Antibody Fv design against the molybdopterin synthase sulfur carrier subunit

Target, from Bacillales: MISILFFAQLQESMGQAQMEVPLAGKTVAEVKAWLEKEYPLLSLGQVMTAVNEEFARDQTIVNEGDQVAFIPPISGG

Starting Fv: VH: QVQLVQSGAEVKKPGASVKVSCKASGYKSLLSTIHWVRQAPGQGLEWMGRIFIIDGTAKYAPRLQDRVTMTRDTSTSTVYMELSSLRSEDTAVYYCARWEYDPDTETVVWGQGTTVTVSS VL: DVVMTQSPLSLPVTLGQPASISCKSSQSLVDKNGDIALNWFQQRPGQSPRRLIYKASIRDSGVPDRFSGSGSGTDFTLKISRVEAEDVGVYYCMQNLKGRLTFGQGTRLEIK

Here is the predicted structure of the unmutated complex.
């Protein structure tokens, strides 16, 4: 189990700030793909990812108990 | 652009508390962390803790965790570090440093430093 | 705790000559992203620290190419190919695994 945290407009789109999913052992990219399939209106192509408050790349593997935050970009500088 | 401006120098007596501010401007990413690092006269750099800006989660150095608190005010883009039960050993320059991540780069900017003097 | 050990602690150098600073960590600095969590900072007299190198070998923006970093595992080196007068100051290695920072003791570089 991992915790996914949604911020700003992502939180609004999901209607919730947090969810638990059984995706331990997957990459960040696989987590994003699973979410976009389960929630077709969600777009995660331009978000930045933090795992346990540290920047994470799409290839980073998430582990049991990790917190995965998706943070949308700030437009306009 | 990113600039960090810290509050002014402080003189405190032992047993008092100090609260140093660090105001950010010109940043481009919410994926950022403010670290606090202090430097006693003639000494090296000592990490005090950090605060994750998006949710305000803080982690502290074990030696200081009983006396340090870090908070943020998102409406003013300001982070605060409060150190209580001051001792003469707490005399130092206190720095904030911001790590900011965007898709292609990682940047680090330091504040100008705040001198805190603890003397009787 | 990750311990960072620098050598030498004092480094007198002739202007125009190379300088080399060693940093050893008590454990591997490879993070979850596969990056090396090793940084080099410069602190000139009376100034805030400035990052020179991150991820062991990447020069930060605006850092002259005479500065280079190398190493892997637990052994790291900062090199200055030709020391200039403006390079006087204290140099720190720093690890940042899991968002916690640990600095080396510092190396004071002076022109002799």
């Amino acid at each position: 189990m991992i915790s996914i945290l949604f911020f700003a407009q992502l939180q609004e789109s999901m209607g919730q700030a947090q969810m638990e999913v059984p995706l331990a052992g997957k990459t960040v990219a696989e987590v994003k793909a699973w979410l976009e399939k389960e929630y077709p209106l969600l777009s995660l192509g331009q978000v930045m990812t933090a795992v346990n408050e540290e920047f994470a790349r799409d290839q980073t593997i998430v582990n049991e108990g990790d917190q995965v935050a998706f943070i949308p970009p700030i437009s306009g500088g | 652009q990113v600039q960090l401006v810290q509050s002014g120098a402080e003189v405190k007596k032992p047993g008092a508390s100090v609260k140093v501010s660090c105001k950010a401007s010109g940043y481009k990413s919410l994926l950022s962390t403010i670290h606090w690092v202090r430097q006693a006269p003639g000494q090296g750099l000592e990490w005090m803790g950090r605060i994750f800006i998006i949710d305000g989660t803080a982690k502290y150095a074990p030696r200081l965790q009983d006396r340090v608190t870090m908070t943020r005010d998102t409406s003013t883009s300001t982070v605060y570090m409060e150190l209580s039960s001051l001792r003469s050993e707490d005399t130092a320059v206190y720095y904030c440093a911001r790590w900011e991540y965007d898709p292609d780069t990682e940047t680090v900017v330091w504040g100008q430093g705040t001198t805190v003097t603890v003397s009787s | 705790d990750v311990v960072m050990t620098q050598s030498p602690l004092s480094l007198p150098v002739t202007l125009g000559q190379p300088a080399s600073i060693s940093c050893k960590s008590s454990q591997s600095l490879v993070d979850k992203n596969g990056d090396i969590a090793l940084n080099w900072f410069q602190q000139r007299p009376g100034q805030s620290p400035r990052r020179l190198i991150y991820k062991a070998s990447i020069r930060d923006s605006g850092v002259p190419d005479r500065f280079s970093g190398s190493g892997s595992g637990t052994d790291f080196t900062l090199k200055i190919s030709r020391v200039e007068a403006e390079d006087v100051g204290v140099y720190y290695c720093m690890q940042n695994l899991k968002g916690r920072l640990t600095f080396g003791q510092g190396t004071r570089l002076e022109i002799k």

The site included a nonpolar surface around Phe7, Met48, Phe55 and Ile71 to Ile74, and a polar stretch carrying Glu53, Glu54, Arg57, Thr60 and Asp66. Target residues have no prefix, while H: and L: mark the binder's heavy and light chains, each numbered sequentially. All structures and binding effects here were computed, not measured. Each trial was built on the best design so far, the incumbent, and compared with it.

Trial 1 was H:Tyr101Ala in CDR-H3, where the tyrosine lay against Phe55. With alanine introduced, predicted affinity fell sharply. No reliable binding pose emerged. The aromatic ring had probably supplied packing that a methyl group could not replace.

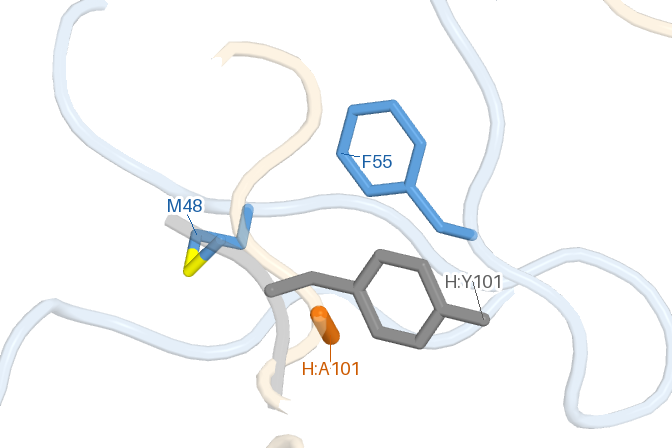
H:Tyr101Ala, with the old side chain in gray, the new one in orange, and target Met48 and Phe55 in blue. The close-ups each come from a single predicted structure, whose polar contacts are dashed; the text goes by what most predictions agree on, which may be fewer bonds.

Trial 2 was L:Asp35Lys in CDR-L1, where the aspartate formed a salt bridge with Arg57. The consequence was much weaker predicted binding. The variant could not be placed with confidence, plausibly because a positive charge now faced the arginine.

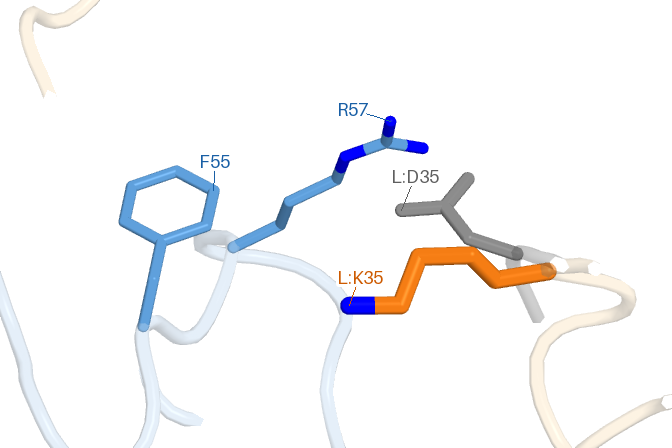
L:Asp35Lys laid onto the earlier design's pose, with target Phe55 and Arg57.

Trial 3 was H:Leu30Pro in CDR-H1, where the leucine touched Ile74. The change seemed to enhance modelled affinity greatly, and this design became the incumbent. Proline reached Met48 and Ile71 as well as Ile74, although H:Tyr27 lost its contact with Ile74. The compact, rigid ring may have seated the loop more closely on the nonpolar surface.

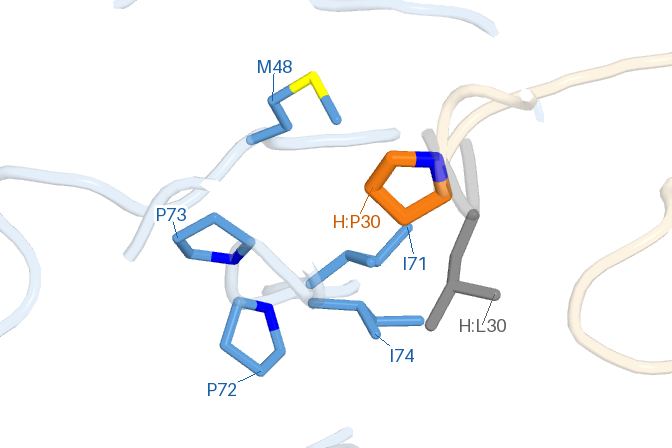
H:Leu30Pro with target Met48 and Ile71 to Ile74.

Trial 4 was H:Leu31Ile, at the next CDR-H1 position, where leucine rested on Met48 and Phe55. Against the incumbent, the predicted outcome was a wash, and the change was not kept. Isoleucine added Thr49, Ala50 and Ile71, and L:Asn33 gained a backbone hydrogen bond to Arg57. The contacts did not explain why this brought no benefit.

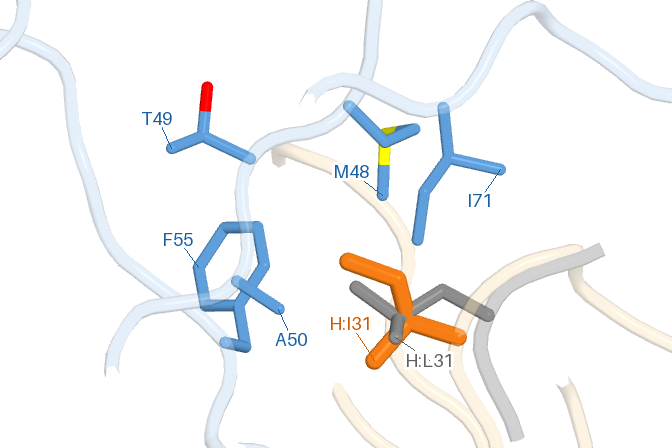
H:Leu31Ile with target Met48, Thr49, Ala50, Phe55 and Ile71.

Trial 5 was L:Asp35Phe, again replacing the partner of Arg57. With phenylalanine in place, computed affinity dropped steeply. No dependable pose was found. Since a neutral residue had now failed too, loss of the salt bridge or added bulk probably mattered even without repulsion.

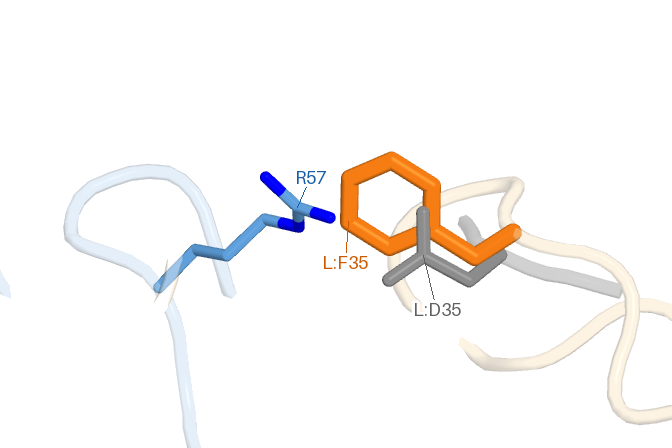
L:Asp35Phe laid onto the earlier design's pose, with target Arg57.

Trial 6 was H:Leu31Ile/H:Ile54Pro. The leucine touched Met48 and Phe55, and the CDR-H2 isoleucine touched Phe7 and Ile71. The consequence was stronger predicted binding, and both changes entered the incumbent. H:Ile31 again added Thr49, Ala50 and Ile71, while H:Pro54 kept only Ile71. H:Asp55 now met Phe7, and L:Asn33 left Ala56. Because H:Leu31Ile alone had been neutral, the gain likely depended on the proline, perhaps through loop shape or cooperation with H:Ile31.

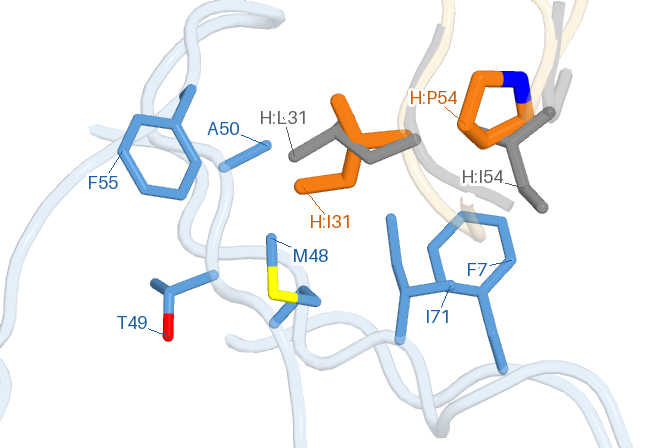
H:Leu31Ile/H:Ile54Pro with target Phe7, Met48 to Ala50, Phe55 and Ile71.

Trial 7 was L:Lys32Ile in CDR-L1, where the lysine touched Thr60 and formed a salt bridge with Asp66. The change appeared to diminish modelled affinity. Isoleucine contacted Glu54 and Thr60, and the backbone hydrogen bond to Glu54 passed from L:Gly99 to L:Lys98. Losing the charge pair may have been the cost in this design.

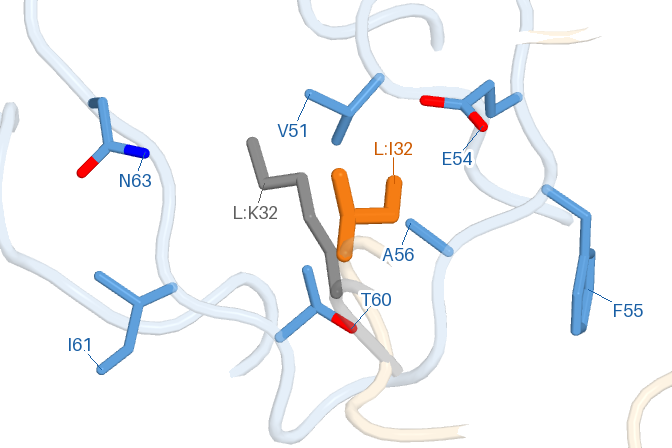
L:Lys32Ile with target residues including Val51, Glu54 and Thr60.

Trial 8 was H:Pro30Val. The proline then lay against Met48, Ile71, Pro72 and Pro73. Relative to the incumbent, the predicted outcome was a large loss. Valine traded Pro72 for Ile74, and H:Ile31 lost Ala50. These modest shifts hardly explained the drop, but the poor showing of both leucine and valine suggested that proline's backbone constraint mattered.

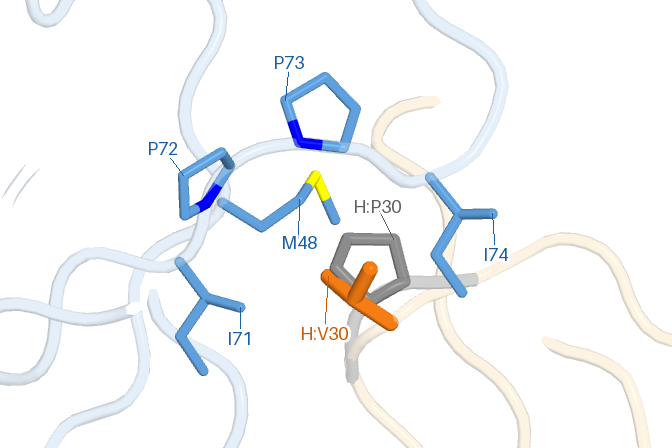
H:Pro30Val with target Met48 and Ile71 to Ile74.

Trial 9 was H:Asp55Lys in CDR-H2, where the aspartate touched Phe7 and sat near the likewise negative Glu53. With lysine introduced, predicted affinity rose, giving a new incumbent. Lysine lay along Leu5 and Phe7, formed a salt bridge with Glu53 and hydrogen-bonded to Gln67. H:Thr57 also gained a hydrogen bond to Glu53. Relief of repulsion and wider packing were both plausible causes.

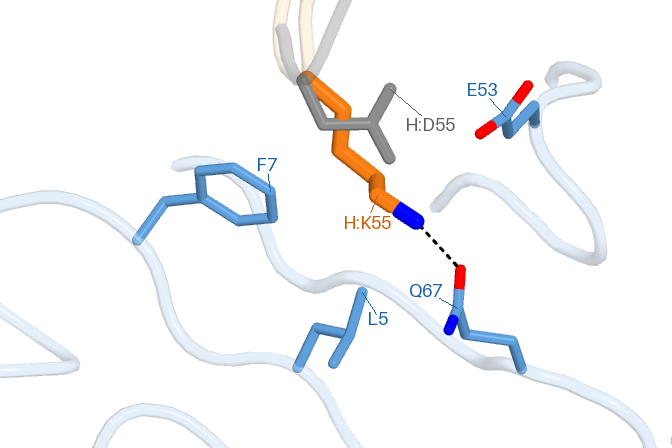
H:Asp55Lys with target Leu5, Phe7, Glu53 and Gln67.

Trial 10 was H:Arg50Tyr in CDR-H2, where the arginine formed a salt bridge with Glu53. The result was greatly weakened binding in the model. Tyrosine hydrogen-bonded to Glu53, whose salt bridge with H:Lys55 gave way to one with H:Lys59, and L:Lys98 gained a backbone hydrogen bond to Glu54. Apparently none of these replaced the arginine's charge pairing.

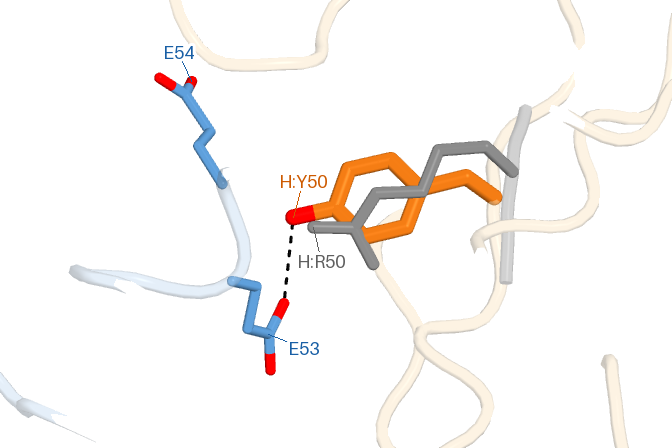
H:Arg50Tyr with target Glu53 and Glu54.

Trial 11 repeated L:Lys32Ile on the newer incumbent, where the lysine touched Val51 and Thr60 and paired with Asp66. This time it seemed to leave predicted affinity intact, and the incumbent stood. Isoleucine again met Glu54 and Thr60, and L:Gly99 lost its bond to Glu54. The value of the Asp66 salt bridge apparently depended on context, for reasons the contacts left unclear.

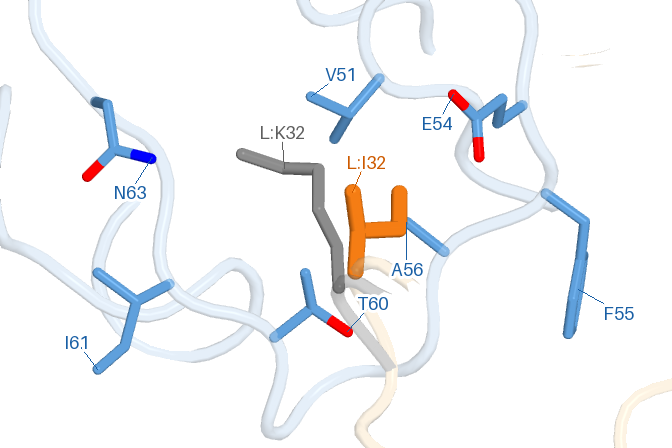
L:Lys32Ile with target residues including Val51, Glu54 and Thr60.

Trial 12 was H:Ile34Met, at a CDR-H1 position with no persistent target contact. Compared with the incumbent, computed binding was about even, and the change was set aside. Methionine also made no lasting contact, which probably explained the tolerance, although H:Pro30 lost its contact with Ile74.

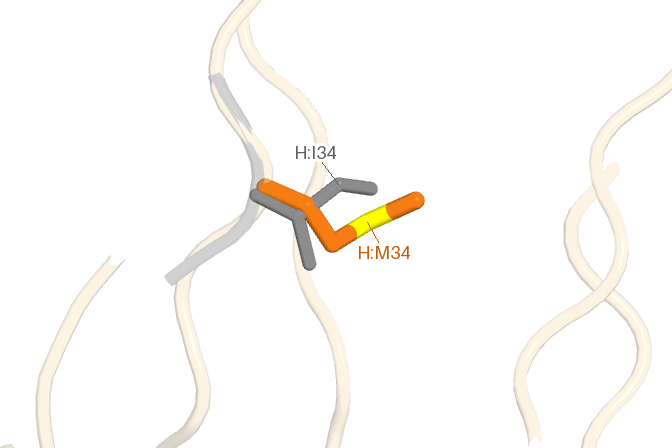
H:Ile34Met, with no target residue near enough to draw.

Trial 13 was H:Lys55Met, replacing the lysine that engaged Leu5, Phe7, Glu53 and Gln67. With methionine introduced, predicted affinity held steady, and lysine stayed. Methionine touched all four residues without the salt bridge or hydrogen bond. The gain in trial 9 therefore probably owed more to removing the acid and adding a long side chain than to positive charge.

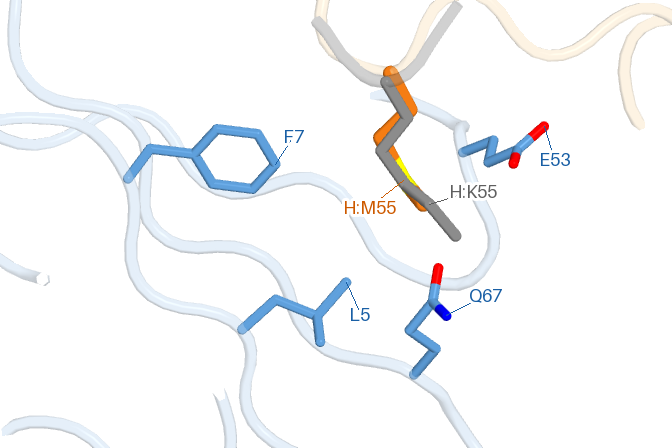
H:Lys55Met with target Leu5, Phe7, Glu53 and Gln67.

Trial 14 was H:Ser29Ile in CDR-H1, where the serine only grazed Ile74. The consequence was weaker computed binding. Isoleucine found no stable contact, and H:Pro30 lost Pro72. The larger side chain may have disturbed the seating of its neighbor.

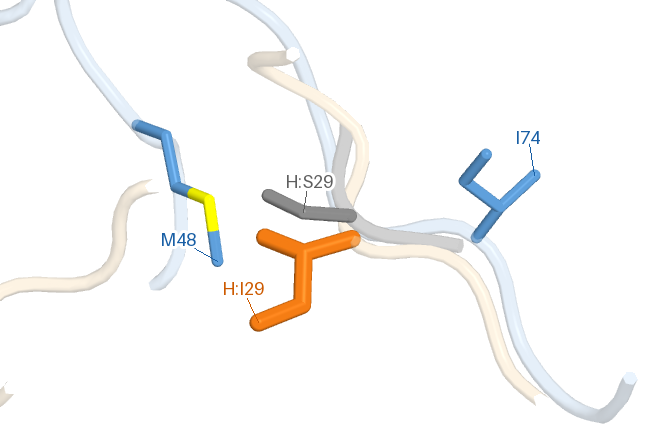
H:Ser29Ile with target Met48 and Ile74.

Trial 15 was H:Arg50Met/L:Gly99Val. The arginine paired with Glu53, and the CDR-L3 glycine made a backbone hydrogen bond to Glu54. Together the changes seemed to diminish predicted affinity severely. The complex had no trustworthy pose. Both glutamates may have lost their partners, but the two effects could not be separated.

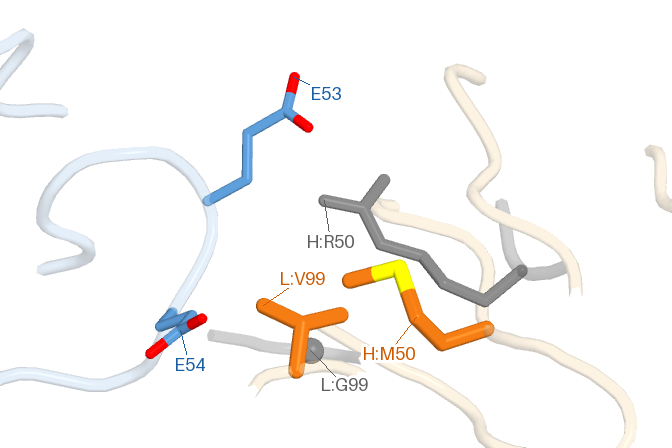
H:Arg50Met/L:Gly99Val with target Glu53 and Glu54.

Trial 16 was H:Ser29Phe/L:Lys32Asn. The serine brushed Ile74, while the lysine touched Val51 and Thr60 and paired with Asp66. Against the incumbent, the predicted outcome was a heavy loss. Phenylalanine made no consistent contact, and asparagine scarcely reached Asn63. Met48 lost H:Pro30 and gained H:Tyr101, and H:Ile31 left Thr49 and Ala50. A displaced CDR-H1 and the missing lysine contacts could each have contributed.

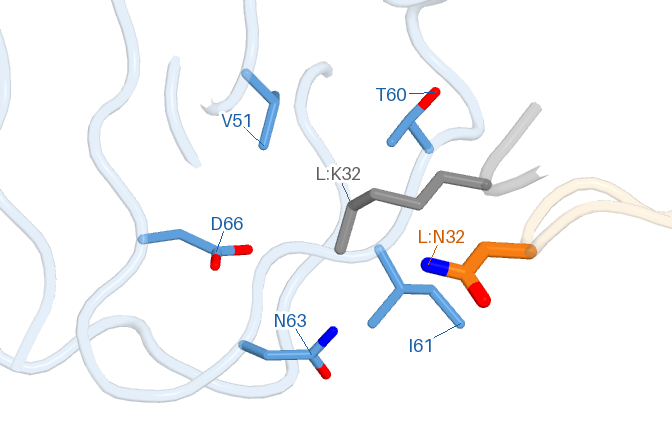
L:Lys32Asn with target Val51, Thr60, Ile61, Asn63 and Asp66.

Trial 17 was H:Arg50His/L:Asp35Arg, replacing the salt-bridge partners of Glu53 and Arg57. With both introduced, modelled affinity fell sharply. No convincing pose remained. Losing both charge pairs was a likely cause, though neither change was tested alone.

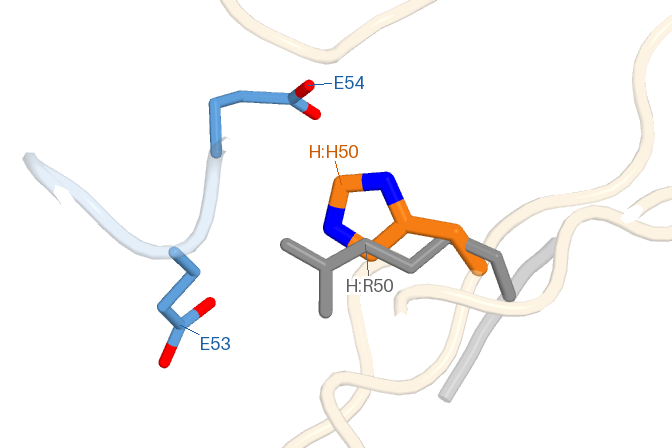
H:Arg50His with target Glu53 and Glu54.

The best design was the incumbent from trial 9, carrying H:Leu30Pro/H:Leu31Ile/H:Ile54Pro/H:Asp55Lys. It was predicted to bind far better than the starting Fv, and its interface was modelled with confidence.

Final Fv: VH: QVQLVQSGAEVKKPGASVKVSCKASGYKSPISTIHWVRQAPGQGLEWMGRIFIPKGTAKYAPRLQDRVTMTRDTSTSTVYMELSSLRSEDTAVYYCARWEYDPDTETVVWGQGTTVTVSS VL: DVVMTQSPLSLPVTLGQPASISCKSSQSLVDKNGDIALNWFQQRPGQSPRRLIYKASIRDSGVPDRFSGSGSGTDFTLKISRVEAEDVGVYYCMQNLKGRLTFGQGTRLEIK

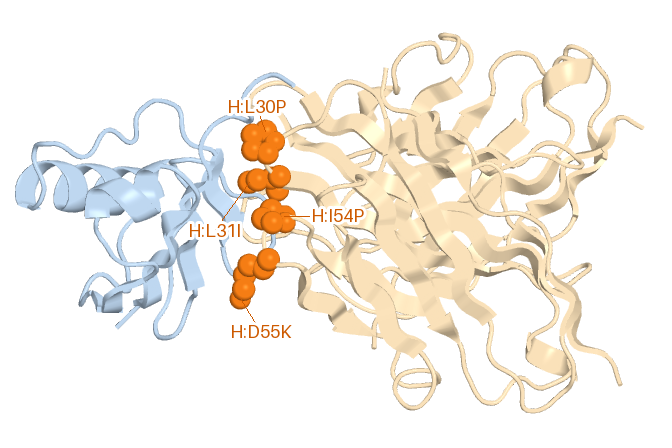
The whole final complex, with the target in pale blue, the binder in pale orange and the side chains that differ from the start as orange spheres.

On the target's nonpolar surface, the predictions favored proline at H:30 against Met48 and Ile71 to Ile74, and the tyrosine ring at H:101 against Phe55. Leucine and isoleucine both served at H:31, and proline at H:54 helped alongside H:Ile31. At H:55 they favored a long side chain, lysine or methionine, reaching Leu5 and Phe7. On the polar side, they favored arginine at H:50 for Glu53 and aspartate at L:35 for Arg57, since every variant lacking either fared far worse. Lysine at L:32, facing Asp66, was the safer choice, though not always needed.

The predictions argued against an acid at H:55 beside Glu53, bulk at H:29, leucine or valine at H:30, and trimming H:101 to alanine. Extra contacts alone did not ensure better predicted binding; charge matching and loop shape appeared to matter more.